# Nanobody variants against a Campylobacter CZB domain-containing protein

Target, a CZB domain-containing protein from Campylobacter (possibly a single domain of it): MIKFSSNFTQLISNANSTSSHAKSIASEIFVSLAKLDHVAFKLNGYNEIIHATGKTLSDHLSCRLAKWIAGVGKERFSSGRAFGKLNLPHQKVHENINQAVALAHNENTGNELVQNQILDKCSNAEKASEDLFVIFKEMLDEKDPNIENKEEK

Starting nanobody (VHH): EVQLVESGGGVVQPGRSLRLSCAASGFTFSNYRMHWVRQAPGKGLEWIGNINSYKAIFYNPSLKSLVTISRDDSTNTLYLQMNSLRAEDTAIYYCARERPDPNSGYSSGILDSWGKGTLVTVSS

Structure prediction before any mutation:
């Protein structure tokens, strides 16, 4: 008979708790990377609106956030309710930024009507971006610290 | 298998209009940025423009007043409308699909699938 069974049980419990903390940290890191990809896309879009260098931006199905959603995002967050909410605001950000860049590329940006159309698209993109950040927070909240030391098999 | 088939080319008189079509199959057409490119006899390739999945269009500035690009995602068809054709518009016209680049915030600019082209001859 092993004389250390109670100590071994405590060691396993400590290891499971540590593993749960690591999974929570990993979730926060993956969401932070998704946020950074989203911010980088918007900044690239605004740069092209201002400078009109002729570069074109990705759509929402072929960007780094889309890769994250199809990969690690799905694996870690698709069991929650919030993850499925990502698609619509993600598409709206890309659509509006792409449309604003196209206006800046194709039209006379000294024209006040064109300027207002561009600003309207940017406003729509920023509203959708706020929705994305809310959803990211909901996704993390669904991974709530009430998740105990449940280890994967 | 990815296929792009251009049609609508032929002989046309100067000043007339012509609409080219590109039928796409073997991929989810609505998800891809699509391009028109032309090559005049003895010349290099000239980019005409592209249209993305949101129907935002980017034209070669030198051709912008002469062409209109559109797409119909329900029929997987890309269109090029050309107006007031001139002899210098004589070329083989190609449609092409752009390869996505998920690691960049920009479109790749790499055309990974091309049609065989359709010849447009503008002759008086």
């Amino acid at each position: 008979m092993i004389k250390f069974s109670s100590n071994f049980t405590q060691l396993i419990s400590n290891a499971n708790s540590t593993s749960s903390h690591a999974k929570s940290i990993a979730s926060e890191i993956f969401v932070s990377l998704a946020k950074l990809d989203h911010v980088a896309f918007k900044l690239n879009g605004y740069n092209e609106i201002i400078h009109a260098t002729g570069k074109t931006l990705s759509d929402h199905l072929s960007c780094r956030l889309a890769k994250w959603i199809a990969g690690v995002g799905k694996e870690r967050f698709s069991s929650g309710r919030a993850f499925g909410k990502l698609n619509l605001p993600h598409q709206k950000v890309h659509e509006n930024i792409n449309q604003a860049v196209a206006l800046a590329h194709n039209e006379n940006t000294g024209n006040e009507l064109v300027q207002n159309q561009i600003l309207d698209k940017c406003s729509n993109a920023e509203k959708a971006s706020e929705d994305l950040f809310v959803i990211f927070k909901e996704m993390l909240d669904e991974k709530d610290p009430n998740i105990e030391n449940k280890e994967e098999k | 298998e990815v296929q792009l088939v251009e049609s609508g080319g032929g002989v046309v008189q100067p000043g007339r209009s012509l609409r080219l079509s590109c039928a796409a199959s073997g991929f989810t057409f609505s998800n891809y940025r699509m391009h028109w490119v032309r090559q005049a006899p003895g010349k290099g390739l000239e980019w005409i423009g592209n249209i993305n999945s949101y129907k935002a269009i980017f034209y070669n500035p030198s051709l912008k007043s002469l062409v209109t690009i559109s797409r119909d995602d329900s029929t997987n068809t890309l269109y090029l409308q050309m107006n007031s054709l001139r002899a210098e518009d004589t070329a083989i016209y190609y449609c092409a699909r752009e390869r996505p680049d998920p690691n960049s915030g920009y479109s790749s600019g790499i055309l990974d699938s091309w049609g065989k082209g359709t010849l447009v001859t503008v002759s008086s």

Residues are numbered sequentially along each chain, with no antibody numbering scheme. The site on the target combined a loop running from K55 to C63 with nearby helical surfaces, chiefly the stretch from Q91 to H105. In the starting model, the binder's CDR1 and CDR3 lay along the loop, while CDR2 reached from the loop across to that helix.

All structures and outcomes were computed rather than measured, with each substitution's effect inferred from how a structure predictor rated the interface. Every variant was built on the best design up to that point, called the working design, and compared with it.

## CDR2 at the helix and the middle of CDR3

The first substitution, A56->W in CDR2, was predicted to be damaging. The original alanine had only grazed target N98 and A102, and with tryptophan the binder could no longer be placed with confidence. A large, rigid indole may have been hard to fit against the helix, although no reliable pose was available to confirm this. The starting sequence remained the working design.

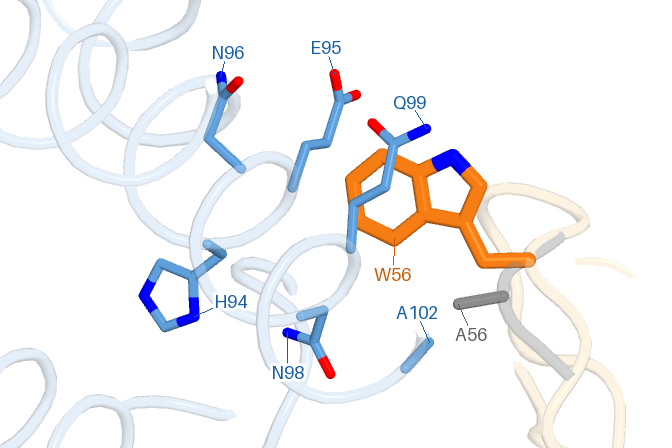
Binder A56->W, with the old side chain in gray, the new one in orange and target residues including E95, N98, Q99 and A102 in blue. Each close-up shows one of several predicted models, with close polar atoms joined by dashes; some don't hold up in repeat predictions, and the text doesn't count them.

In CDR3, S104->T was predicted to be tolerated, with little change either way. Serine had brushed target S58 and R64, and threonine brushed N44 and R64 instead. Elsewhere, binder Y106 lost its packing on target E48, and binder S107 lost one hydrogen bond to the backbone of target T56. The extra methyl group apparently found little to engage, and serine was kept.

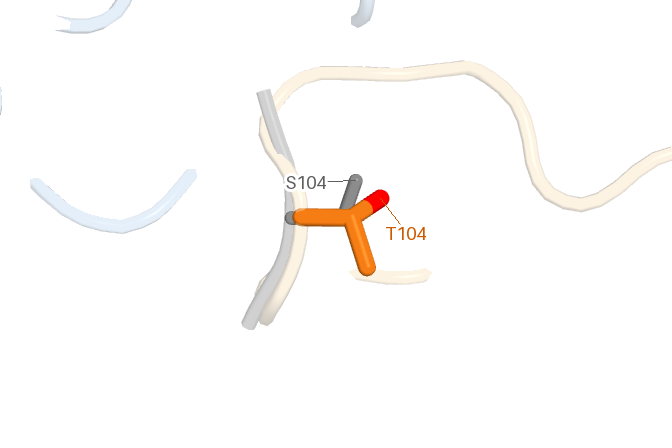
Binder S104->T, with no target residue close enough to be drawn.

## CDR1 at the target loop

R33->A was predicted to be damaging and was not kept. The binder's arginine had lain against target T56 and hydrogen-bonded to the backbone of L57, whereas the alanine variant gave no dependable pose. Arginine carries hydrogen-bond donors at the end of a long chain, and a methyl group presumably could not reach the loop in its place.

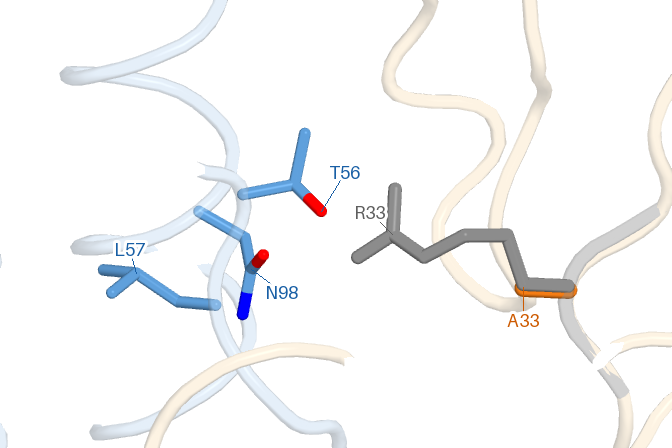
Binder R33->A beside target T56, L57 and N98.

For R33->L, the predicted effect was strongly damaging. The binding arrangement again became uncertain, so nothing could be seen to replace the arginine's contacts with target T56 and L57. Leucine supplied more hydrocarbon than alanine without helping, which suggested that this position needed reach and polarity more than nonpolar bulk. Arginine stayed.

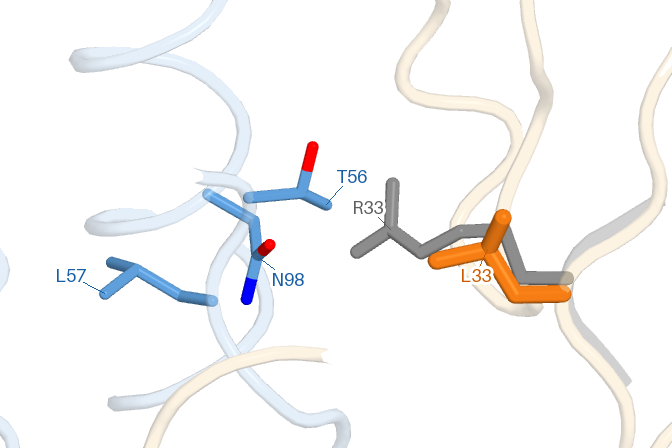
Binder R33->L with target T56, L57 and N98.

## CDR2 around target D59, H60 and L61

S53->I was predicted to be strongly advantageous. The binder's serine had hydrogen-bonded to target D59, and isoleucine exchanged that bond for packing against both D59 and L61. Binder Y106 also lost its contact with target E48. Covering the nonpolar L61 side chain was probably worth more than a hydrogen bond for which water could compete. This variant became the working design.

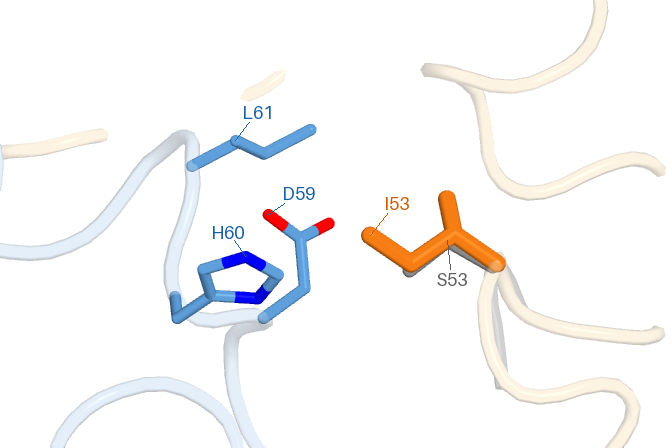
Binder S53->I next to target D59, H60 and L61.

At the neighboring position, Y54->K was predicted to be severely damaging. Tyrosine had bridged the target's loop and helix, resting against D59, H60, H94, E95 and N98 and hydrogen-bonding to both the side chain and the backbone of H60. With lysine, no trustworthy complex emerged. A narrow, flexible cation seemed a poor replacement for a broad ring with a hydroxyl, even with acidic residues nearby, and Y54 was retained.

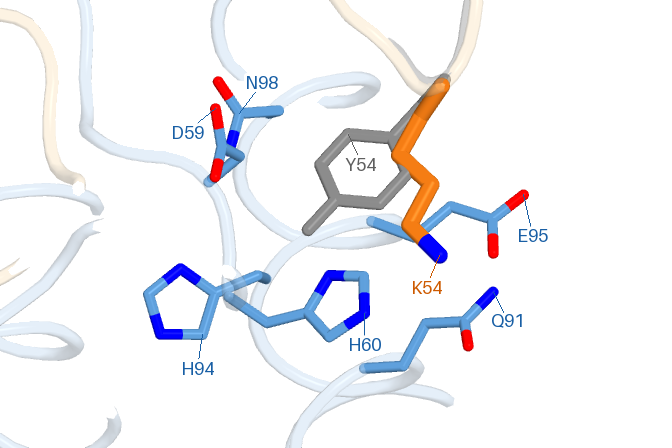
Binder Y54->K laid onto the earlier design's pose, among target D59, H60, Q91, H94, E95 and N98.

Back at position 53, the prediction for I53->H was strongly damaging. Isoleucine had sat against target D59 and L61, while histidine left the binder's placement unresolved. Taken with the serine result, this suggested that the spot favored an aliphatic side chain over either a small hydroxyl or a polar ring. The working design kept I53.

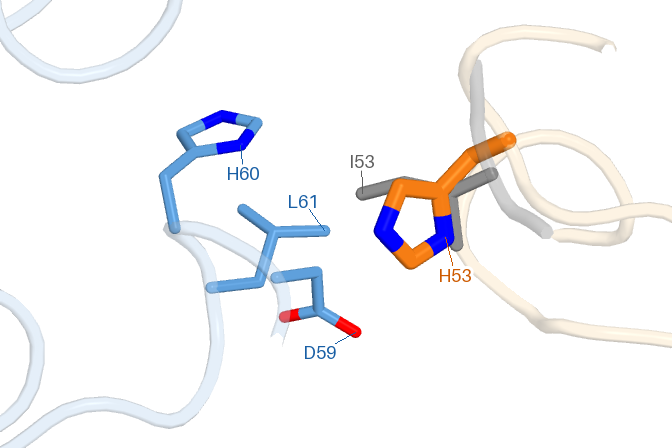
Binder I53->H near target D59, H60 and L61.

## CDR3 and CDR1 along the loop

P102->F in CDR3 was predicted to be advantageous. Proline had formed a main-chain hydrogen bond with the backbone of target R64. Phenylalanine preserved it and added packing on target S62, a contact that binder P100 gave up. The aromatic ring may have covered this end of the loop better, or removing proline may have relaxed CDR3. F102 joined I53 in the working design.

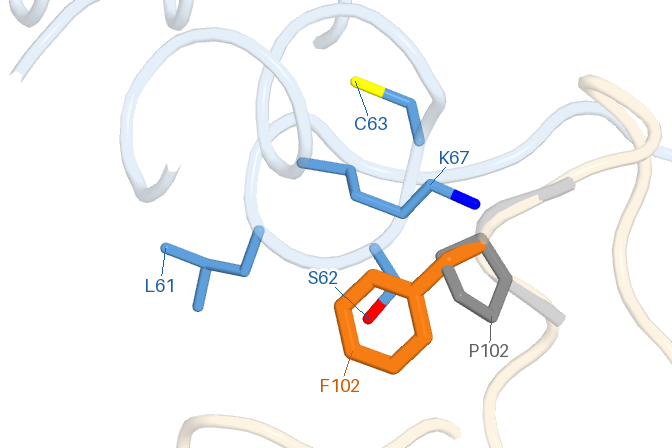
Binder P102->F alongside target L61, S62, C63 and K67.

R33->A came up again on this new background and was once more predicted to be damaging. Here the arginine's contact had been its hydrogen bond to the backbone of target L57, and alanine made no consistent contact with the target. The substitutions at 53 and 102 had evidently not made the arginine dispensable, so it was left in place.

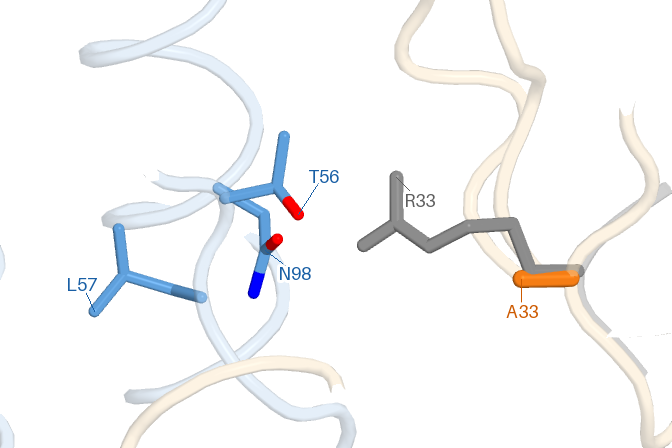
Binder R33->A shown with target T56, L57 and N98.

## CDR2 beside target H105

Y59->G was predicted to be tolerated, leaving the ranking essentially unchanged. The binder's tyrosine had hydrogen-bonded to target H105 through its backbone, and glycine made the same bond. That likely explained why losing a whole aromatic ring mattered so little at the interface, though it said nothing about the nanobody's own stability. With no gain, Y59 stayed.

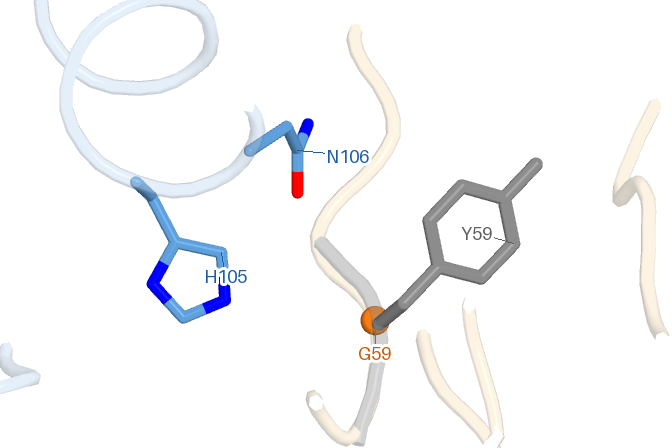
Binder Y59->G by target H105 and N106.

## CDR3 at the start of the loop

A damaging effect was predicted for S107->K. The binder's serine had packed against target T56 and hydrogen-bonded to its side chain, in addition to a bond between the two backbones. Lysine kept the backbone bond and the packing, reached target S58 and formed a hydrogen bond to S62. However, the side-chain bond to T56 disappeared, as did the backbone bond between binder F102 and target R64. The longer residue may have shifted CDR3 at a cost that outweighed its new contacts, and it was not adopted.

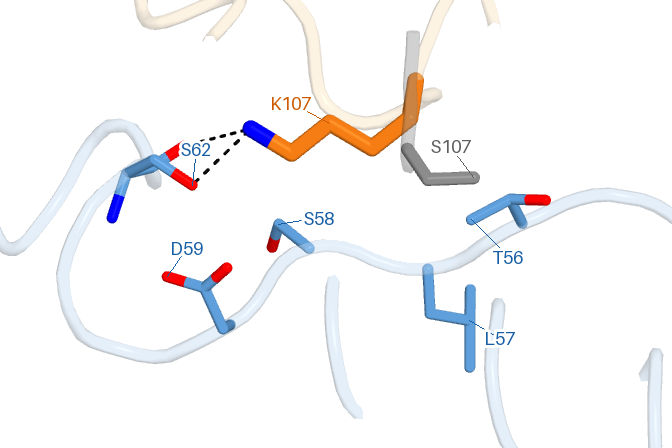
Binder S107->K among target T56, L57, S58, D59 and S62.

Y106->G was predicted to be severely damaging. Tyrosine had nestled against target N44, K55 and L57, whereas glycine only skimmed T56, L57 and S58. Neighboring binder S107 also stopped packing on target T56. Unlike binder Y59, this tyrosine met the target with its side chain, so glycine probably left a gap and may also have loosened CDR3. Y106 was retained.

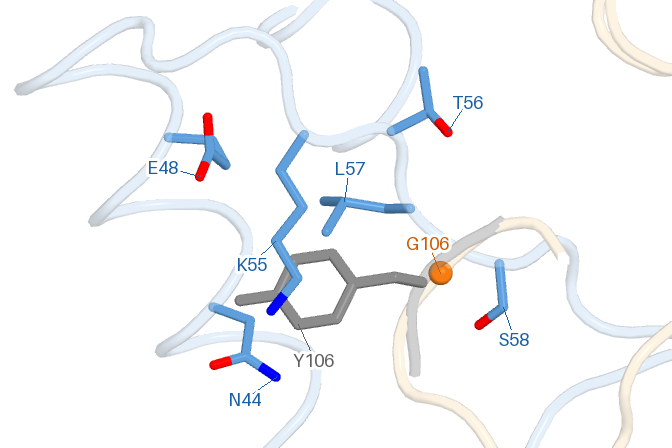
Binder Y106->G with target N44, E48, K55, T56, L57 and S58.

## CDR2 and CDR3 against the helices

A56->L was predicted to be advantageous. Where alanine had scarcely reached target N98 and A102, leucine packed against N98, Q99 and A102. Farther away, binder F102 gained packing on target K67, binder N103 lost a hydrogen bond to that lysine, and binder S107 lost its packing on target T56. Leucine appeared to fill space that alanine left empty, without the rigid bulk of tryptophan. L56 was carried into the working design.

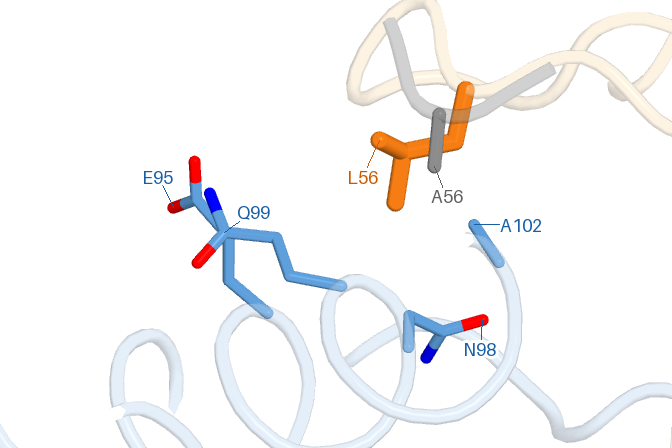
Binder A56->L facing target E95, N98, Q99 and A102.

The prediction for N103->W was neutral: the substitution was tolerated but brought no clear benefit. Asparagine had hydrogen-bonded to target R64 through its backbone, and tryptophan packed against R64 instead. Aromatic rings often lie well against arginine, and here one interaction seemed roughly to offset the other. The working design kept N103.

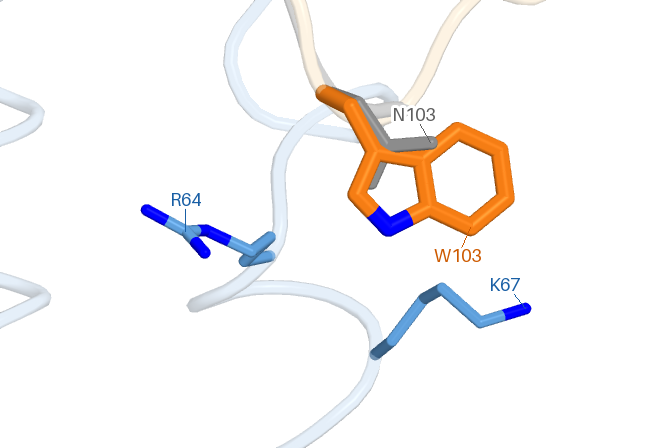
Binder N103->W near target R64 and K67.

In CDR2, F58->W was predicted to be tolerated, ranking about level with the working design. Phenylalanine had contacted target T56, V101, A102 and H105. Tryptophan kept all but V101 and added a hydrogen bond to H105. Meanwhile, binder Y59 lost its backbone bond to target H105, and binder framework residue K64 lost its packing on target N106. The gains and losses apparently cancelled, and F58 stayed.

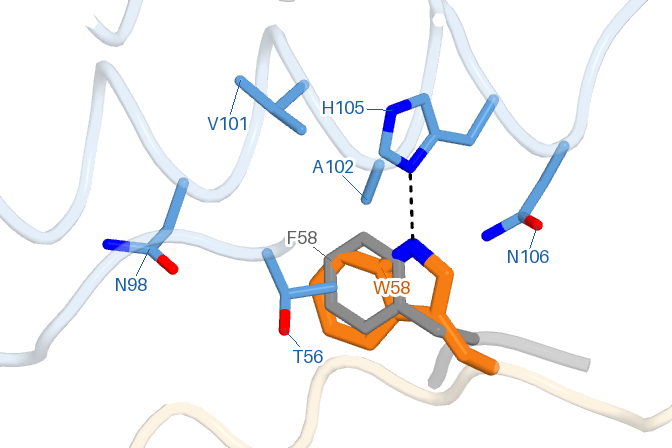
Binder F58->W among target T56, N98, V101, A102, H105 and N106.

## The whole interface

The best design carried S53->I, A56->L and P102->F. Together they were predicted to be strongly advantageous relative to the start, and the interface was modelled with confidence.

Final nanobody: EVQLVESGGGVVQPGRSLRLSCAASGFTFSNYRMHWVRQAPGKGLEWIGNINIYKLIFYNPSLKSLVTISRDDSTNTLYLQMNSLRAEDTAIYYCARERPDFNSGYSSGILDSWGKGTLVTVSS

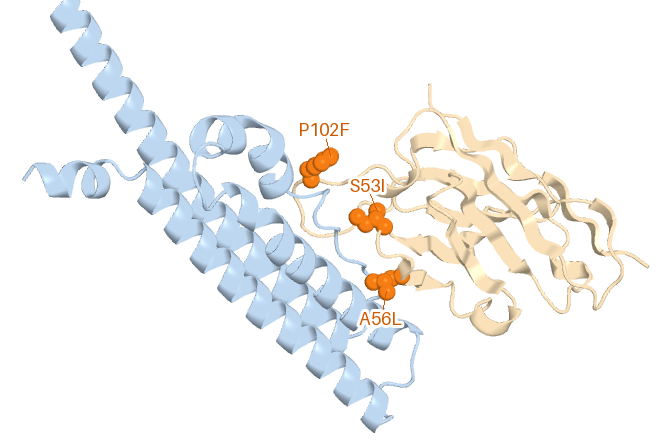
The whole final complex, with the target in pale blue, the binder in pale orange and the side chains that differ from the start as orange spheres.

The predictions favored a binder that held both the target's loop and the adjacent helices. Binder Y54 and Y106 supplied broad aromatic contacts, at the loop-helix junction and at the start of the loop respectively, while R33 provided a long hydrogen-bond donor to the backbone of target L57. Around them, well-sized nonpolar side chains were preferred: isoleucine at 53 against target L61, leucine at 56 against target N98, Q99 and A102, and phenylalanine at 102 against target S62, C63 and K67. At 107, a small serine was favored over lysine beside target T56.

Binder positions 58, 59, 103 and 104 each accepted the one substitution tried, without predicted gain. The predictions argued against replacing R33 with a shorter nonpolar residue, removing the ring at 54 or 106, and placing histidine at 53, tryptophan at 56 or lysine at 107. Overall, they favored adding close-fitting nonpolar contact while preserving the aromatic anchors and the hydrogen bonds to the target's backbone.